# Substitutions in a minibinder against a Rosistilla response regulatory domain

The target was a response regulatory domain-containing protein from Rosistilla.

Target sequence: MMPHALLLSTDLFFASRIKSAATEAGYEMSMGKSVEKVTLKDDLRVVIVDLATTGSTVEAISEHIHQQTPTAKLIAFGPHVQTGRLDAAREAGFDLVLTRGQLDRGLSQLFPEL

Starting binder sequence: MSREERIREIEIKIRILRKMPAIVRELIKRLNAEDSGFPKEYREKYRRELKDLLEVLEEFEEIEEEELEEEEEQ

In silico complex, binder last:
């Protein structure tokens, strides 16, 4: 059984880079926009949320994931200038909240080691 | 933003997403060509990345088509 990642984003640039990093880390990755519309796969280890393009609030994402697969790591990323959304993700209990630059420099660190 | 404006934006996104796979497939073909201009080890890496991009494009089109159906069903 392969570990699974979920990406909530519709940004082509970041999705492509994150997908490639997932493949290199040995993860299968599903994509979606809104957390309530995706099927959560078995062995979901990480959920990565693009704060700029997701269709769900960080509170809804945190609640949904913690109810369904509470061991999954929650990561959010977004533009540096969107401080309110970055802070909201921190307050919602995301394990890691990154700017886009931080994400870009640490792509391999998104995926828990197997 | 009005419902009509949201629908129009989604339709534009879908139109773009439908055209991109053909471009990416052509890039993959050129990378596989014997005289592509890239060293062999880089060709394998970029081919894999372009195939990953094809998967992302297909998934994004499906996401936007689902969003369009929901906006039209209100």
């Amino acid at each position: 059984m392969m570990p699974h990642a979920l990406l909530l984003s519709t940004d082509l640039f970041f999705a492509s880079r994150i997908k490639s990093a997932a493949t290199e880390a040995g993860y299968e990755m599903s994509m979606g926009k809104s957390v309530e519309k995706v099927t959560l796969k078995d062995d979901l280890r990480v959920v990565i949320v693009d704060l700029a393009t997701t269709g769900s609030t960080v509170e809804a994402i945190s609640e949904h994931i913690h109810q369904q697969t509470p061991t999954a790591k929650l990561i959010a990323f977004g533009p540096h200038v969107q401080t309110g959304r970055l802070d909201a993700a921190r307050e919602a209990g995301f394990d890691l909240v990154l700017t886009r630059g931080q994400l870009d420099r640490g792509l391999s660190q998104l995926f828990p080691e197997l | 933003m009005s419902r009509e404006e949201r629908i129009r934006e989604i339709e534009i996104k879908i139109r773009i997403l439908r055209k991109m796979p053909a471009i990416v497939r052509e890039l993959i073909k050129r990378l596989n060509a014997e005289d592509s201009g890239f060293p062999k080890e880089y060709r394998e890496k970029y081919r894999r990345e372009l195939k990953d991009l094809l998967e992302v494009l297909e998934e994004f089109e499906e996401i936007e088509e689902e969003e369009l159906e929901e906006e039209e069903e209100q």

All structures and binding changes described here were computed predictions, not measurements.

## 1. M20L/F60W

Binder M20 rested on target L12, while binder F60 lay against target S9, T10, D11, L12, A15 and M31. Compared with the starting design, M20L/F60W was predicted to reduce affinity sharply. The mutant could not be placed reliably on the target. Tryptophan may have been too bulky for the site, but its effect could not be separated from that of M20L.

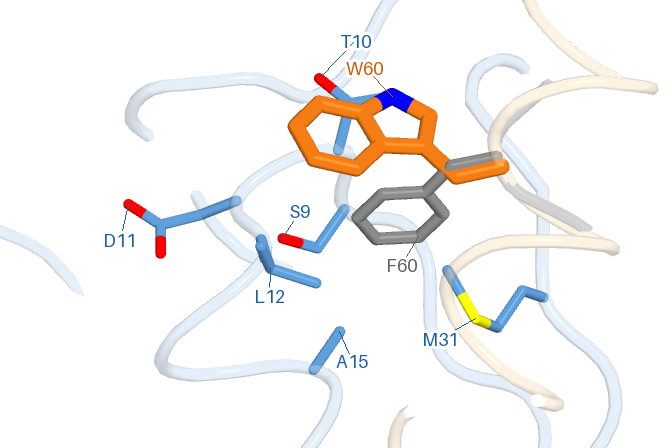
F60W beside target S9 to L12, A15 and M31, with the old side chain gray, the new one orange and target residues blue. Here and below, any dashes link polar atoms that lie close in one sampled model; the discussion ignores those that don't recur across predictions.

## 2. D52A/E70A

Binder D52 touched target K19 and hydrogen-bonded to S20, and binder E70 formed a salt bridge with target K37. D52A/E70A was modelled as binding about as well as the starting design. A52 still touched target K19 and S20, while A70 made no lasting contact. New salt bridges, from binder R48 and E49 to target E24 and R17 respectively, may have offset the losses.

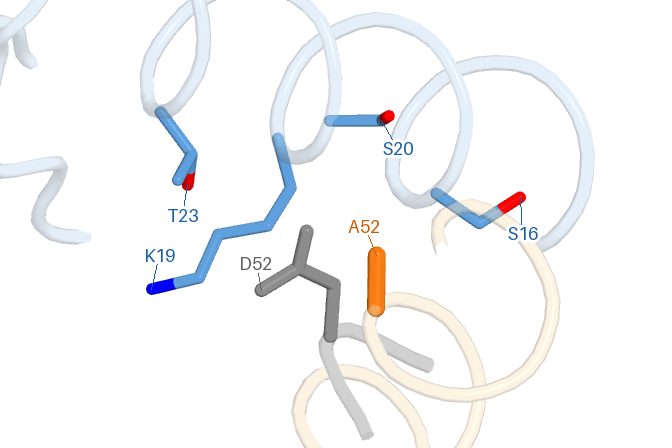
D52A with target S16, K19, S20 and T23.

## 3. R30Q/L53F

Binder R30, in helix 1, had no lasting target contact, and L53, in helix 2, leaned on target L12. Given R30Q/L53F, the mutant was expected to surpass the starting design in binding, and it became the best design so far. F53 reached target S16 as well as L12, while Q30 stayed out of the interface. The larger aromatic side chain plausibly covered more of the target helix, although neither substitution was tried alone.

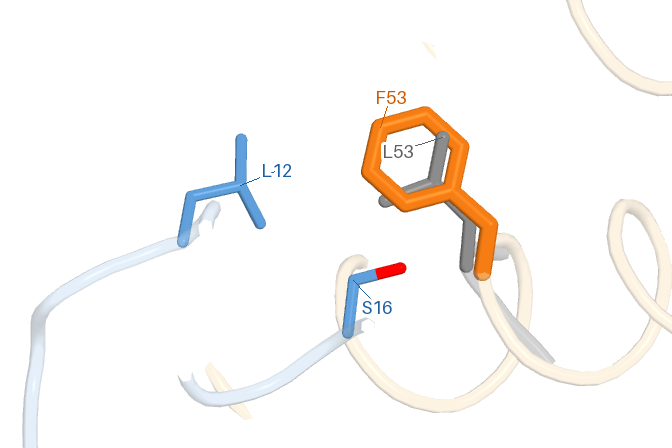
L53F with target L12 and S16.

## 4. L57A

Binder L57 packed against target L12. Judged against the best design so far, L57A conferred weaker predicted binding. Alanine only grazed target L12, and although binder V56 gained contact there, this apparently did not replace leucine's hydrophobic cover.

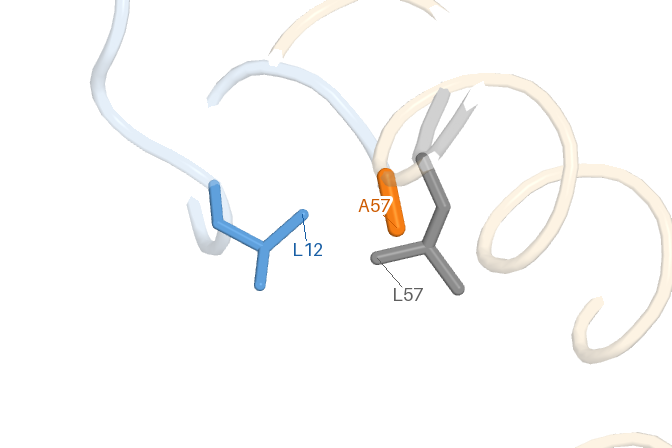
L57A with target L12.

## 5. F60Y/E62Q

Binder F60 contacted target T10, D11, L12, A15 and M31, whereas binder E62 had no regular partner on the target. Following F60Y/E62Q, the binder was predicted to bind less tightly than the best design so far. Y60 lost target D11 and A15, and Q62 remained unengaged. The added hydroxyl may have shifted the ring, though a cost from the charge change could not be excluded.

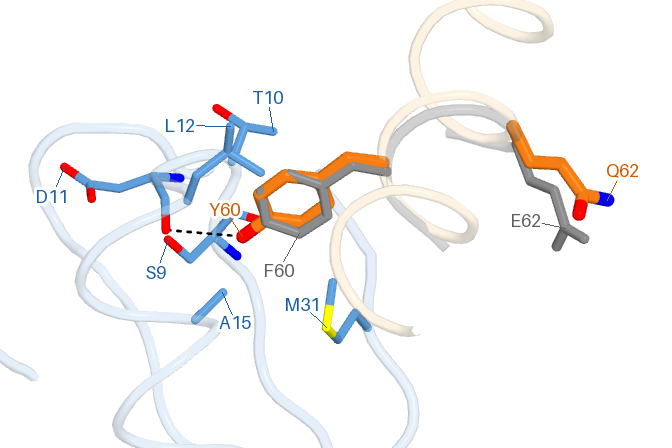
F60Y/E62Q with target S9 to L12, A15 and M31.

## 6. F60Y/E67D

Binder F60 occupied the patch around target L12, A15 and M31, and binder E67 paired with target K37. F60Y/E67D weakened computed binding relative to the best design so far. Y60 hydrogen-bonded to the backbone of target S9 but lost D11, and binder D67 formed salt bridges with target K33 and K37. The added polar contacts did not explain the decline.

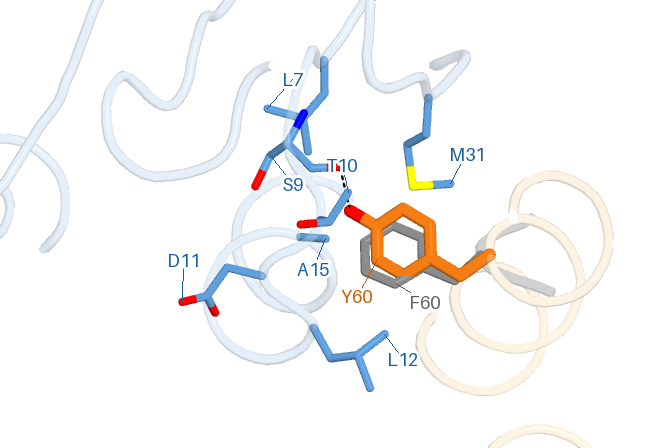
F60Y with target L7, S9 to L12, A15 and M31.

## 7. F60Y

Only binder F60 changed, at its site among target T10, D11, L12, A15 and M31. Compared with the best design so far, F60Y was predicted to reduce affinity. Y60 again bonded to the backbone of target S9 and lost D11. Tyrosine alone was therefore unfavorable in this background, perhaps because the hydrogen bond did not repay the cost of removing water from its hydroxyl.

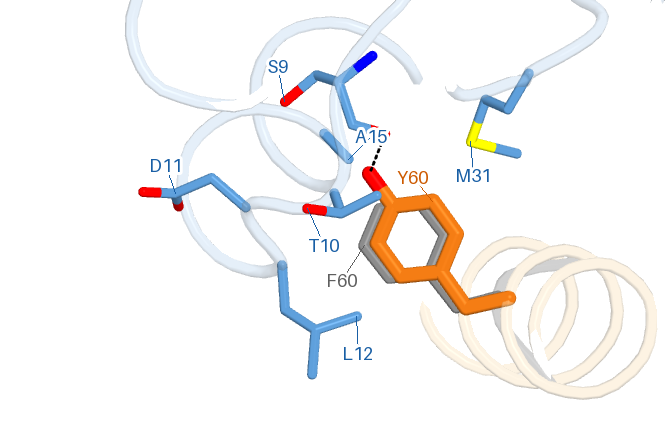
F60Y with target S9 to L12, A15 and M31.

## 8. E55A/E67D

Binder E55 lay along target K19 and formed a salt bridge with it, while binder E67 paired with target K37. E55A/E67D was modelled as a weaker binder than the best design so far. A55 scarcely reached target K19, and binder D67 switched to target K33. Losing either original charge pair could have been responsible.

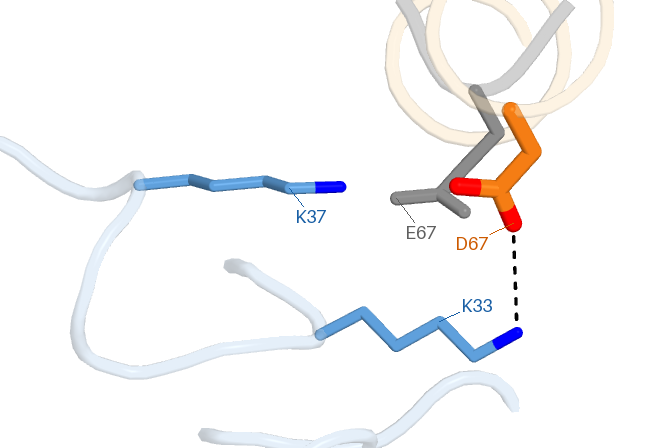
E67D with target K33 and K37.

## 9. E59D/E67H

Binder E59 rested on target M31, and binder E67 held its salt bridge to target K37. Given E59D/E67H, the mutant was expected to fall far short of the best design so far in binding. No dependable bound structure emerged. Aspartate has less reach than glutamate and histidine lacks its negative charge, so both contacts may have suffered.

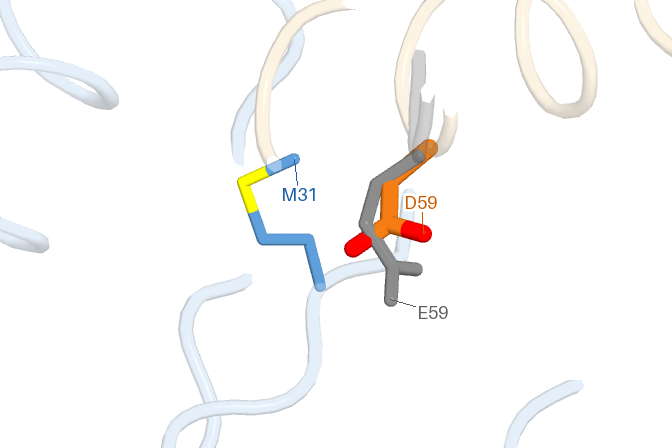
E59D with target M31.

## 10. E49N/D52T

Binder E49 only brushed target S20, while binder D52 touched target K19 and hydrogen-bonded to T23. Judged against the best design so far, E49N/D52T conferred little change in predicted binding and was not kept. N49 remained marginal, T52 retained only target K19, and binder F53 lost target S16. A new salt bridge between binder E59 and target K19 may have compensated.

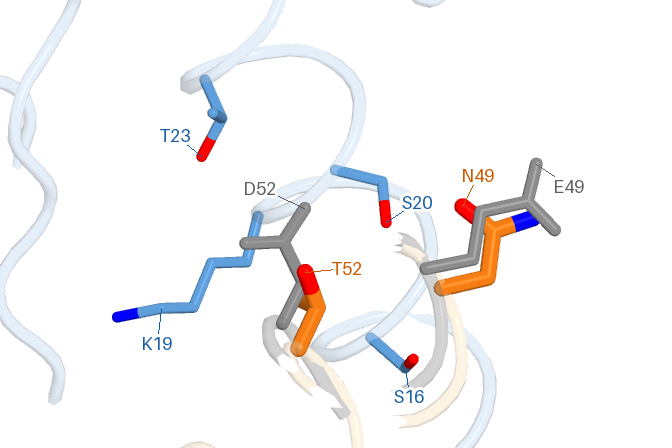
E49N/D52T with target S16, K19, S20 and T23.

## 11. D52N/F60Y

Binder D52 contacted target K19 and T23, and binder F60 covered the patch around target L12. Following D52N/F60Y, the binder was predicted to bind much less tightly than the best design so far. N52 hydrogen-bonded to target S20 instead of T23, binder Y60 bonded to the backbone of target S9, and binder F53 lost target S16. The drop exceeded that for F60Y alone, suggesting an added cost from D52N. Lost charge was an incomplete explanation, since mutants carrying A52 or T52 had held level.

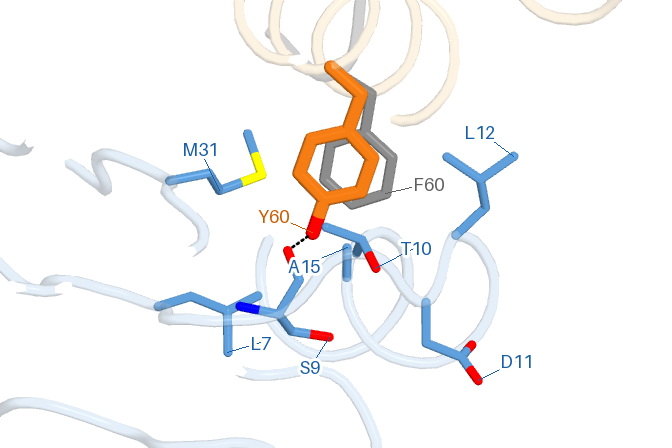
F60Y with target L7, S9 to L12, A15 and M31.

## 12. D52S/V56Q

Binder D52 met target K19 and T23, while binder V56 nestled among target A15, K19 and M31. D52S/V56Q greatly weakened computed binding relative to the best design so far. The binder's placement became uncertain. Because other replacements of D52 had been tolerated, the likelier cause was a longer, polar glutamine in valine's largely nonpolar site, though V56Q was not tested alone.

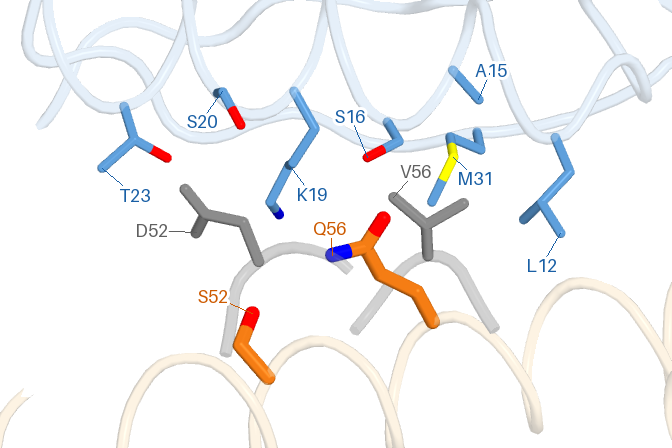
D52S/V56Q with target L12, A15, S16, K19, S20, T23 and M31.

## 13. L17V/F60Y

Binder L17, in helix 1, made no lasting target contact, while binder F60 touched target T10, D11, L12, A15 and M31. Compared with the best design so far, L17V/F60Y was predicted to enhance affinity, and both substitutions were carried forward. V17 stayed off the target, and Y60 packed against only target T10 and L12. Binder R48 and E59 gained contacts with target T23 and S30, respectively. Since F60Y alone had been unfavorable, L17V made the difference here, possibly by changing how the binder's helices settled together.

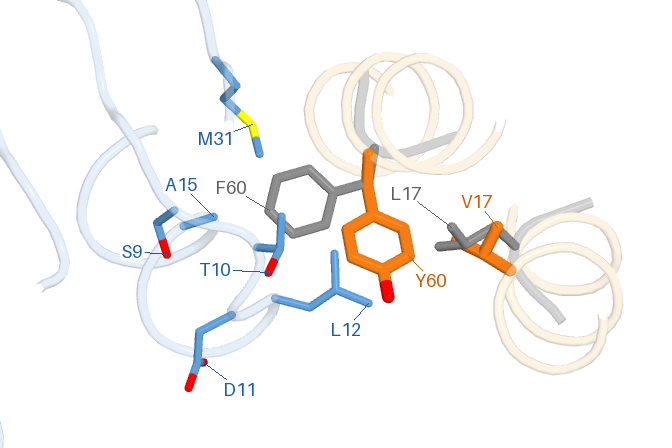
L17V/F60Y with target S9 to L12, A15 and M31.

## 14. R48Y/E59V

Binder R48 touched target T23 and formed a salt bridge with E24. Binder E59 lay against target S30 and M31, hydrogen-bonding to the latter's backbone. R48Y/E59V was modelled as a far weaker binder than the best design so far. Y48 had no stable target contact, V59 kept only its packing with target M31, and binder D52 and E55 also lost some packing. The missing salt bridge and valine's short reach may both have contributed.

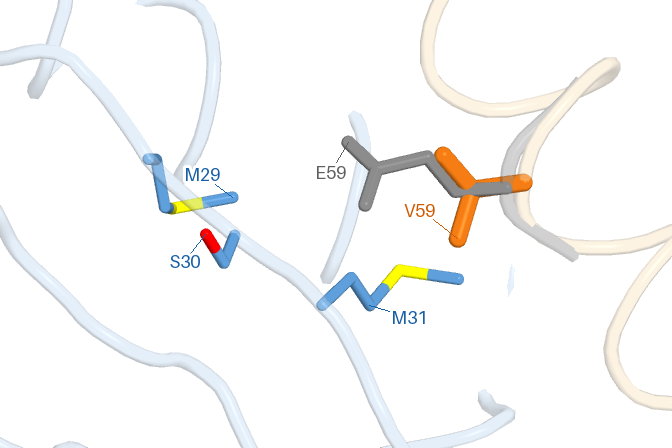
E59V with target M29, S30 and M31.

## 15. E59M

Binder E59, which contacted target S30 and M31 and bonded to the M31 backbone, was replaced on its own. Given E59M, the mutant was expected to surpass the best design so far in binding, and it took that place. M59 gave up the hydrogen bond but extended along target M29, S30 and M31, while binder D52 gained a salt bridge to target K19. A long, flexible, nonpolar side chain probably suited this strand because it could cover the surface without burying a charge.

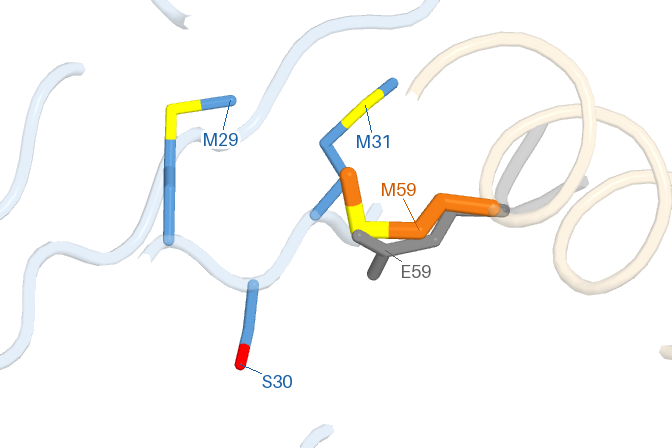
E59M with target M29, S30 and M31.

## 16. D52A/E55D

Binder D52 and E55 both formed salt bridges with target K19, and D52 also hydrogen-bonded to target T23. Judged against the best design so far, D52A/E55D left predicted binding about the same and was not kept. A52 touched target K19 and S20, and binder D55 preserved its salt bridge. Binder Y60 gained target M31 as binder L57 lost target L12. One acidic partner for the lysine appeared sufficient.

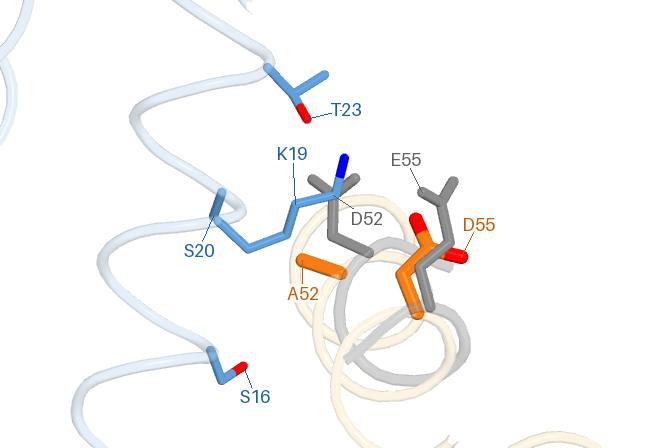
D52A/E55D with target S16, K19, S20 and T23.

## 17. R6T

Binder R6 sat in helix 1 with no persistent target contact. Following R6T, the binder was predicted to bind less tightly than the best design so far. T6 did not engage the target either, so contacts offered no explanation. Threonine's lower helix propensity was one possible cause.

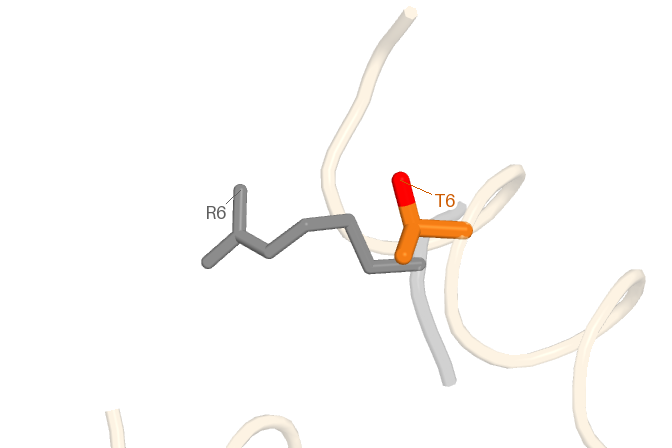
R6T, with no target residue near enough to be drawn.

## 18. E44P/E49A

In binder helix 2, E44 had no lasting target contact and E49 only grazed target S20. E44P/E49A severely weakened computed binding relative to the best design so far. P44 and A49 remained just as peripheral, and binder D52 gained a hydrogen bond to target S20, so contacts did not account for the loss. Proline may have disrupted the helix, although it was not tested separately.

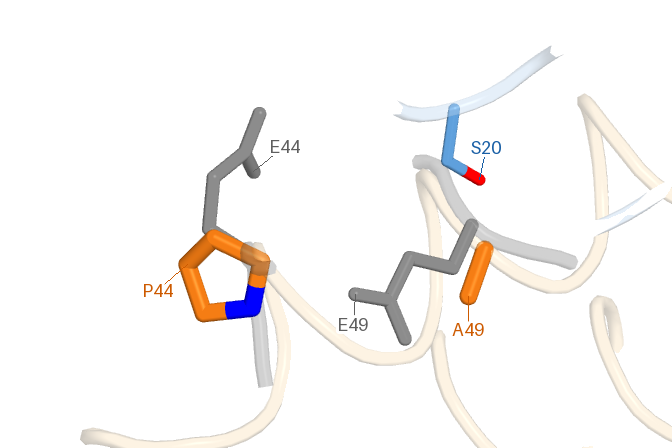
E44P/E49A with target S20.

## The final design and what the predictions favored

The best design overall was mutant 15, which carried L17V/R30Q/L53F/E59M/F60Y. It had a confidently modelled interface and was predicted to bind far better than the starting design.

Final binder sequence: MSREERIREIEIKIRIVRKMPAIVRELIKQLNAEDSGFPKEYREKYRRELKDFLEVLEMYEEIEEEELEEEEEQ

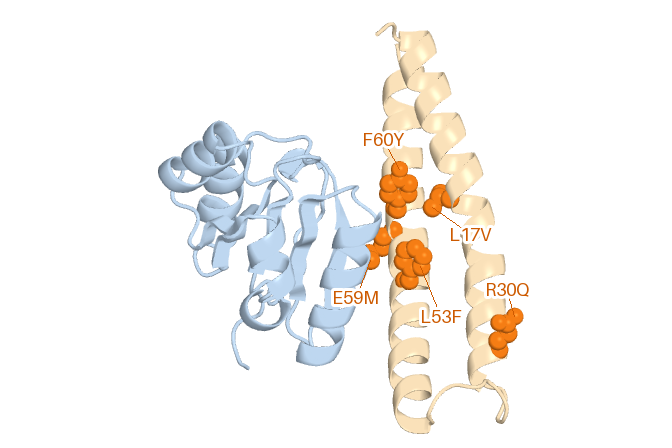
The final complex, with the target pale blue, the binder pale orange and side chains that differ from the start as orange spheres.

The predictions favored a largely nonpolar face on binder helix 2. It placed compact V56 against target A15, K19 and M31, L57 over target L12, and long M59 along the target strand from M29 to M31, with binder I63 beside target M31 and G32. An aromatic residue at binder position 53 probably helped near target S16. Binder position 60 suited phenylalanine, with tyrosine succeeding only alongside L17V.

Around this face, the favored designs kept an acid at binder position 55 for target K19 and glutamate at binder position 67 for target K37. Binder positions 52 and 70 accepted alanine in paired substitutions.

The predictions argued against shortening binder L57 to alanine or assuming that positions outside the interface, such as binder R6, were free to change. Less directly, the double mutants warned against tryptophan at binder position 60, a larger polar residue at 56, short side chains at 59, asparagine at 52, loss of the R48 salt bridge, and proline within helix 2.